Engineer: The surface this antibody Fv covers is a stretch of loops, rich in arginine and aspartate, on a pentapeptide repeat-containing protein from Actinomycetes.

The target sequence is: PDRSGADLAGADLRGADLRRADLRGTVLIGADLRRADLRGADLLGADTRGADLGGTDLRDALFLTRTQLDAARGDRVTHLPAWADRPAHWPA

The starting Fv is: VH: EVQLQQSGGELAKPGASVKMSCKSSGYTFTRYFMHWAKQAAGAGLEWIGYINSDNGAAAYNAAFKGKATLAADKSSSTAYMAAAALTSEDSAVYYCAREDKGKLAYWGQGTTLTVSS VL: DVLMTQAPLTLPVSLGDQASISCRSSQAVLFSNGVNHLEWYLQKPGQSPALLIYKASNRFSGVPDRFSGSGSGTDFTLKISRVEAEDLGVYYCFQDNHEPETFGGGTKLEIK

Predicted complex (target, then binder):
Amino acid sequence: PDRSGADLAGADLRGADLRRADLRGTVLIGADLRRADLRGADLLGADTRGADLGGTDLRDALFLTRTQLDAARGDRVTHLPAWADRPAHWPA
Amino acid sequence: EVQLQQSGGELAKPGASVKMSCKSSGYTFTRYFMHWAKQAAGAGLEWIGYINSDNGAAAYNAAFKGKATLAADKSSSTAYMAAAALTSEDSAVYYCAREDKGKLAYWGQGTTLTVSS
Amino acid sequence: DVLMTQAPLTLPVSLGDQASISCRSSQAVLFSNGVNHLEWYLQKPGQSPALLIYKASNRFSGVPDRFSGSGSGTDFTLKISRVEAEDLGVYYCFQDNHEPETFGGGTKLEIK
């Protein structure tokens, strides 16, 4: 779905199907994205500070940055793209 | 309609292993996480963990790490829970429950495990 | 782990009575967006648990309006305005704000 520029701060997106979603510039501050499917989603310029990515599937996410991952929290079930190292502050 | 059909009751000896199943129908299996819970006789419910039915990644309650193993077979739309090194404390009804937007809206009928002494 | 403490453990009622069940959590189950991740389930005799209330106060589909949930943070209440025979069983609160997800110990609603 096209959510470009949307204000989704604090949104309850648990288990959401966001595959190939347009999330460019989306405000995701504090959003609950636990167990959401973000495969192929475009995250260019998305603000992920404080978002919860526990169990989130981020394979093939576009324009996902190390900074966006560092600003969020995740867990060992968060499925990262092959290039991404798991941030050290995430629980094992 | 969403249905979760769990495998039949199990009798096991101490030290054995068991694998129980939760077969899904009425929805796209890979779109939803599956949770598991334990209910010992006369006791309340205890959350075991969940599994991503698409990629098999699982999270566990620390109390069940090393005891329970969750698996998913998307070709048969079936989730599994295995338990190893069984003791009488493992005797319980085990439930699978499908998550829907964070809530456990759909439950299987339960599988009763009895571990003999 | 977040401890969920329910009271009373057993609640004897007559049909038609109002019933009130409390649930306390050892930590707030309030997510940063203001949502309380607190649910109530009913397990009728011989049955699997069934969802009644989510996000502390929202009735799940098909749940009669005699059920209401309230509370925030660490203190939550489930009320049944007029108990019917089909309401008997064990009620569990449940939090999924923190891992591990945890259930309360249960409150058995029974005929006195």

Analyst: Every structure and binding outcome we discuss comes from a prediction model, not from measurement. Numbering runs sequentially along each chain rather than following an antibody scheme. Binder residues are marked heavy or light, and the parent is the best design so far.

Engineer: Heavy D54 forms salt bridges with target R39 and R59, close to the like-charged target D57. Does heavy D54→S make a better binder?

Analyst: No, a worse one is predicted, with no reliable pose. Serine has no charge to offer the arginines, and that probably outweighs any relief from repulsion.

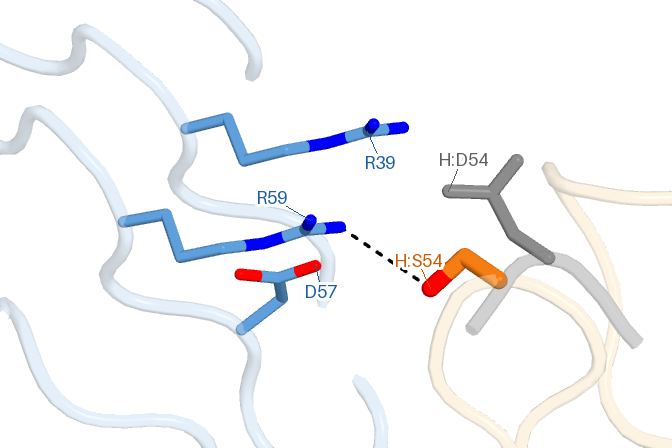
Heavy D54→S is shown with the old side chain gray, the new one orange, and target R39, D57 and R59 blue. Dashes in these pictures mark polar contacts in a single prediction; the description keeps to bonds found in a majority of the models.

Engineer: This round combines heavy F33→W, heavy G102→R and light E101→L. The phenylalanine rests on target R35, the glycine grazes target R14 and R35, and the glutamate grazes target R35. Is the binder improved?

Analyst: It appears not; predicted binding worsens sharply, and the pose is uncertain. Adding positive charge and removing negative charge near arginines may hurt, but no single mutation can be blamed.

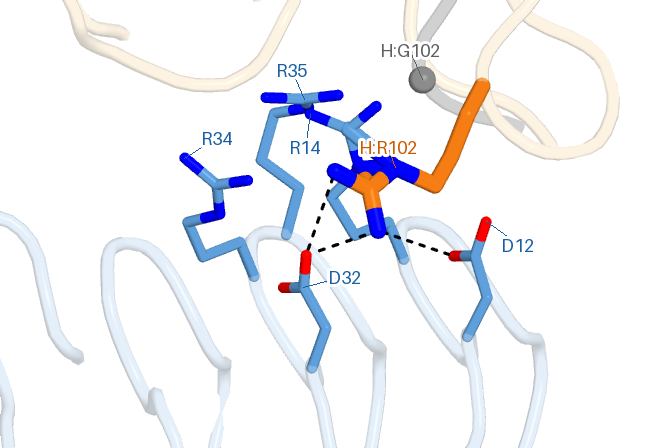
Heavy G102→R is shown with target D12, R14, D32, R34 and R35.

Engineer: Light F31 lies against target A31 and D32. Relative to the parent, is light F31→T tighter or looser?

Analyst: Neither; predicted affinity is about the same. Threonine makes no lasting contact, and heavy R31 leaves target R19. Heavy Y50 gains a hydrogen bond to target D75 and contact with target V77, perhaps compensating. The parent stays.

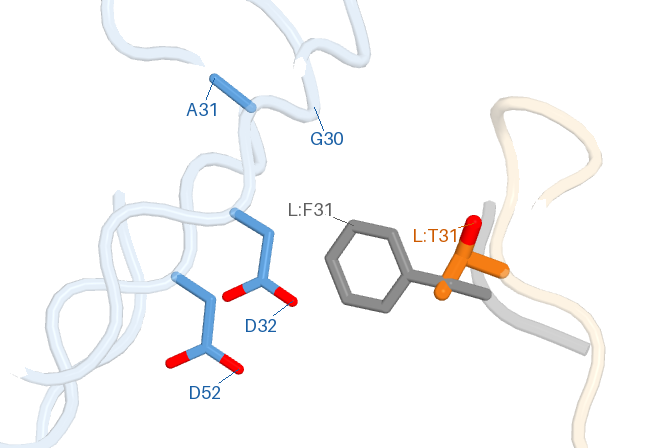
Light F31→T appears beside target G30, A31, D32 and D52.

Engineer: Heavy G102 only brushes target R14 and R35. Does heavy G102→L favour or disfavour binding?

Analyst: It disfavours binding in the model, which finds no dependable pose. There may be little room beside those arginines, or the loop may need glycine's flexibility.

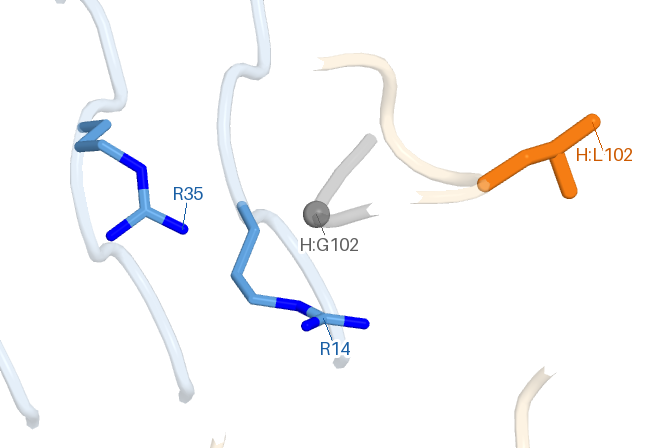
Heavy G102→L is laid onto the parent's pose beside target R14 and R35.

Engineer: Heavy A57 just reaches target V77. Does heavy A57→L make a better binder?

Analyst: Yes, it is predicted to, and this becomes the parent. Leucine settles against target V77 and H79, probably covering surface that alanine is too short to bury. Heavy Y50 also meets target V77, while light H37 shifts its hydrogen bond from target R14 to R34.

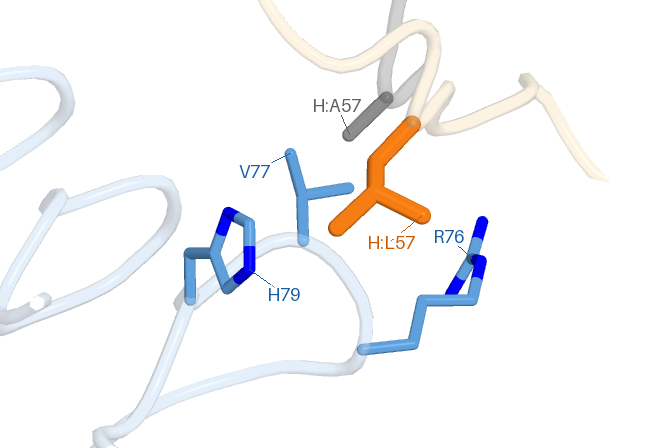
Heavy A57→L is shown with target R76, V77 and H79.

Engineer: Light N97 has marginal contact with target R34. Is the binder improved by light N97→L?

Analyst: It appears not; predicted binding hardly changes, so the parent stays. Leucine's contact with that arginine is just as marginal, suggesting neither side chain contributes much.

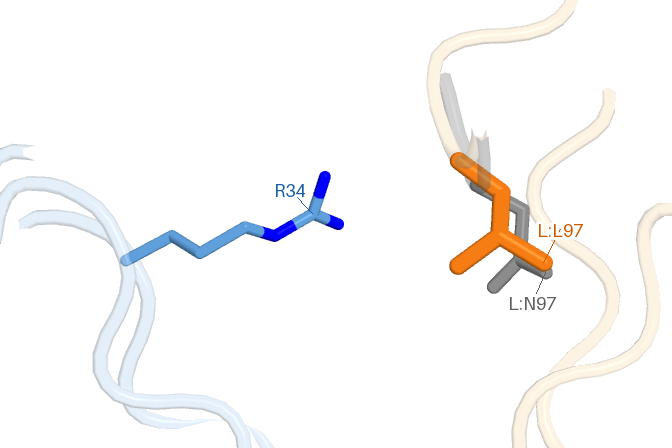
Light N97→L appears beside target R34.

Engineer: Heavy Y50 sits against target R35 and V77. Is heavy Y50→I tighter or looser than the parent?

Analyst: Much looser, by prediction. Isoleucine keeps target R35 but loses V77. Elsewhere, heavy F33 gains target G55 and heavy K101 gains target R14 and G15, while heavy R31 loses packing with target D37 and light H37 with target R14. Tyrosine's broad ring may help seat the whole interface.

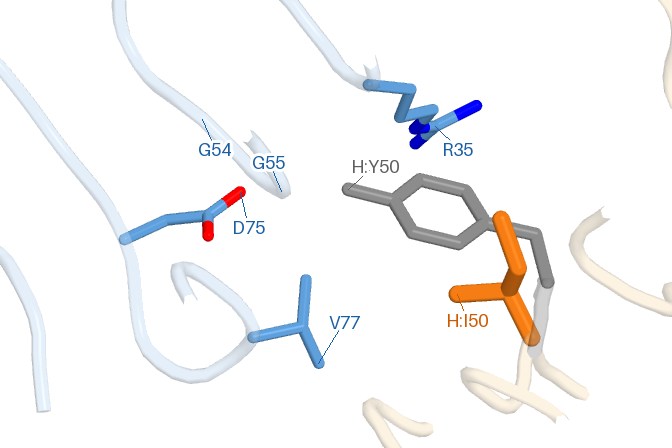
Heavy Y50→I is shown with target R35, G55, D75 and V77.

Engineer: In this parent, light F31 rests on target D32 and D52. Does light F31→W favour or disfavour binding?

Analyst: It does neither in the model, and is not kept. Tryptophan retains both contacts and adds a hydrogen bond to the backbone of target G30. With threonine also neutral, the position seems tolerant, and an extra bond need not bring a gain.

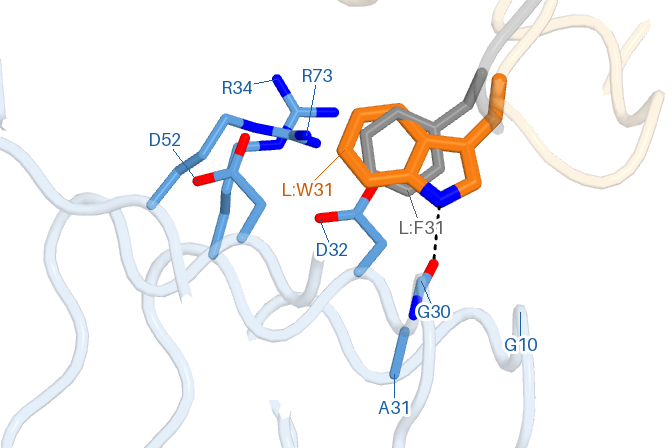
Light F31→W appears with nearby target residues, including G30, D32 and D52.

Engineer: Next come heavy Y50→I, heavy N52→D and light S32→N together. The tyrosine contacts target R35 and V77, the asparagine skims target D57, and the serine hydrogen-bonds to target G30's backbone. Do they make a better binder?

Analyst: No, a far worse one is predicted, without a trustworthy pose. Losing the tyrosine could suffice, given its effect alone. The new aspartate might also repel target D57, but neither added mutation is isolated.

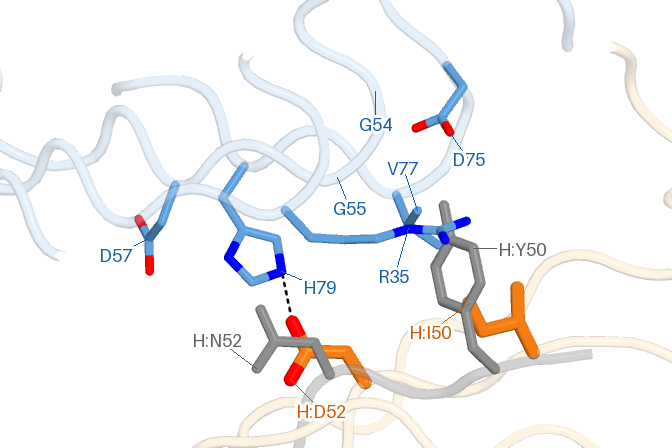
Heavy Y50→I and heavy N52→D appear with target residues including R35, D57 and V77.

Engineer: Light H37 leans on target R14 and hydrogen-bonds to target R34. Is the binder improved by light H37→Y?

Analyst: It appears so in the prediction, and this becomes the parent. Tyrosine lies against target D12, R14 and D32, and hydrogen-bonds to D32 in place of R34. Its larger ring and hydroxyl probably span this charged patch better.

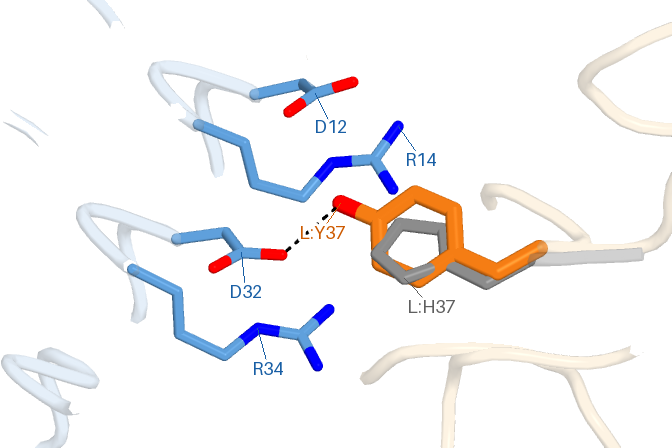
Light H37→Y is shown with target D12, R14, D32 and R34.

Engineer: Heavy L57 covers target V77 and H79. Is the reversion, heavy L57→A, tighter or looser than the parent?

Analyst: Looser, as modelled. Alanine loses target H79 and scarcely reaches V77, supporting the idea that nonpolar bulk helps here. Leucine stays.

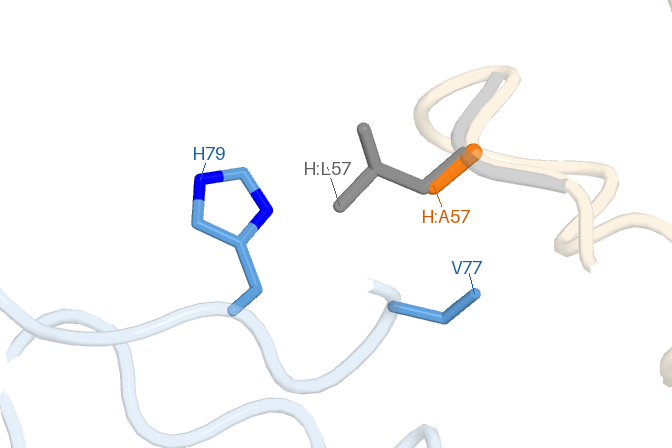
Heavy L57→A appears beside target V77 and H79.

Engineer: Heavy D54 still pairs with target R39 and R59, near target D57. Does heavy D54→Y favour or disfavour binding?

Analyst: It strongly disfavours predicted binding, and no clear pose emerges. Like serine, tyrosine removes the charge, and its bulk may add crowding.

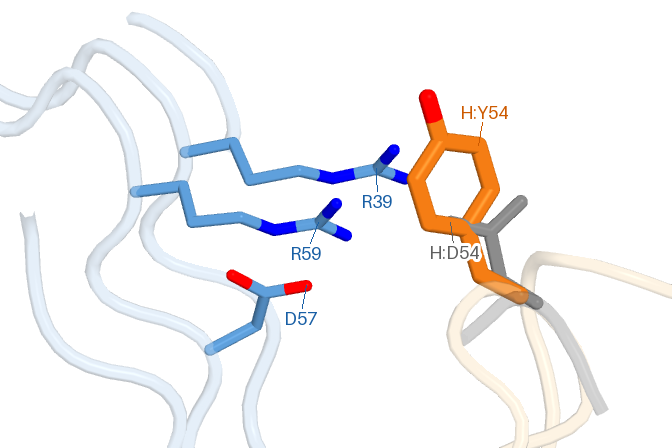
Heavy D54→Y is shown with target R39, D57 and R59.

Engineer: Heavy F33 rests on target R35. Does heavy F33→L make a better binder?

Analyst: No, it is predicted to be about the same, so phenylalanine stays. Leucine keeps that contact. Heavy N52 and heavy N55 gain hydrogen bonds to target D37 and D57 respectively, and heavy D54 gains a salt bridge to target R19. However, heavy R31 loses its packing with target D17 and R19 and its bridge to target D37. These shifts may cancel.

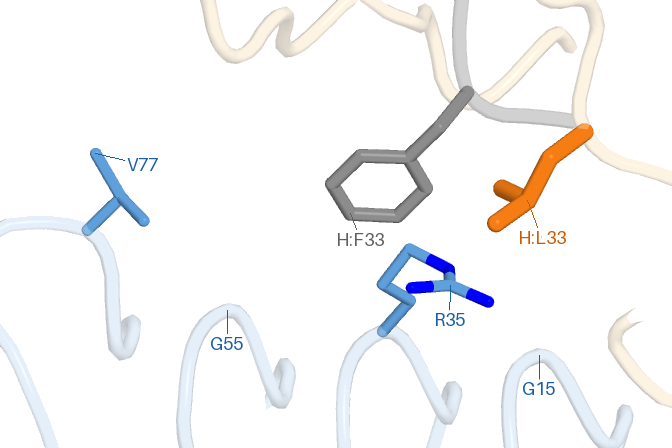
Heavy F33→L appears with target G15, R35, G55 and V77.

Engineer: Light V35 has no consistent contact with the target. Is the binder improved by light V35→I?

Analyst: It appears so; predicted binding improves, and this becomes the parent. Isoleucine only brushes target G10 and D12, so the contacts don't really explain the gain.

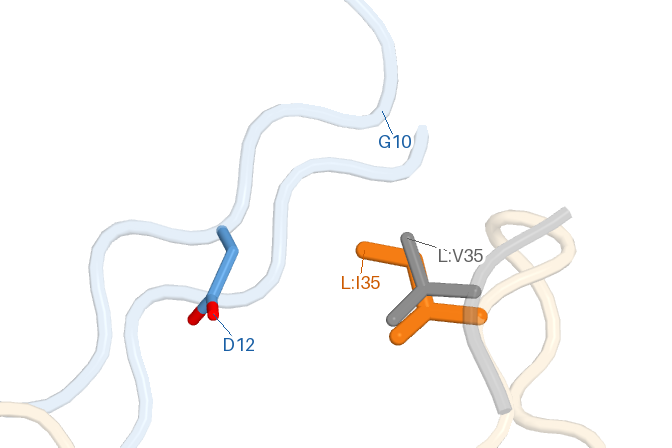
Light V35→I is shown beside target G10 and D12.

Engineer: Heavy E99 lies against target R35 and forms a salt bridge with it. Is heavy E99→P tighter or looser than the parent?

Analyst: Far looser in the prediction, with no credible pose. Proline removes the charge and constrains the backbone, and either could be responsible.

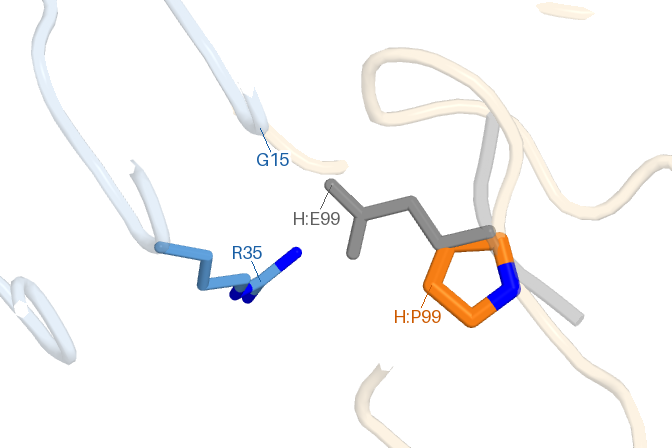
Heavy E99→P appears beside target G15 and R35.

Engineer: This round combines heavy S53→P, light S32→K and light E99→L. Neither serine holds a steady target contact in this parent, and the glutamate sits near the like-charged target D75. Does the combination favour or disfavour binding?

Analyst: It favours predicted binding, and all three are kept. Lysine hydrogen-bonds to target G50's backbone, leucine grazes target D75, and proline makes no lasting contact. Heavy F33 also gains target G55 and V77. Reduced repulsion, the new bond or a stiffer loop could each help, but their effects can't be separated.

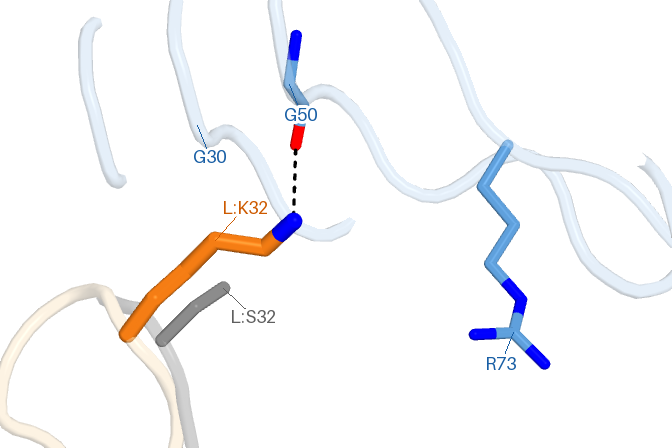
Light S32→K is shown with target G30, G50 and R73.

Engineer: Which design comes out best overall?

Analyst: The one carrying heavy S53→P, heavy A57→L, light S32→K, light V35→I, light H37→Y and light E99→L. It is predicted to bind far better than the start, with a confidently modelled interface.

Its sequence is: VH: EVQLQQSGGELAKPGASVKMSCKSSGYTFTRYFMHWAKQAAGAGLEWIGYINPDNGLAAYNAAFKGKATLAADKSSSTAYMAAAALTSEDSAVYYCAREDKGKLAYWGQGTTLTVSS VL: DVLMTQAPLTLPVSLGDQASISCRSSQAVLFKNGINYLEWYLQKPGQSPALLIYKASNRFSGVPDRFSGSGSGTDFTLKISRVEAEDLGVYYCFQDNHLPETFGGGTKLEIK

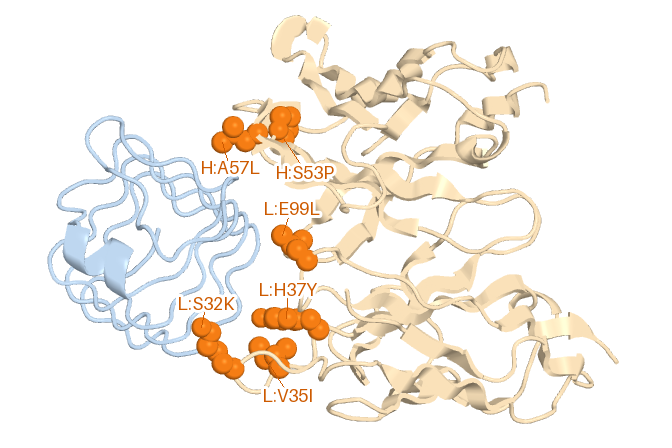
The whole final complex shows the target pale blue, the binder pale orange, and side chains that differ from the start as orange spheres.

Engineer: So what does this target want from a binder?

Analyst: The predictions favour acids facing its arginines: heavy D54 at target R39 and R59, and heavy E99 at target R35. Light D96 also bridges target R14, R34 and R35, though no round tests it. Around those charges, they favour tyrosine at heavy 50 against target R35 and V77, tyrosine at light 37 across target D12, R14 and D32, and leucine at heavy 57 over target V77 and H79.

Isoleucine at light 35 is favoured for unclear reasons, and heavy P53, light K32 and light L99 are supported only as a set. Light 31 tolerates threonine or tryptophan, and heavy 33 tolerates leucine. The predictions argue against removing those heavy-chain acids, trading the ring at heavy 50 for isoleucine, shortening heavy 57, or putting bulk in place of heavy G102.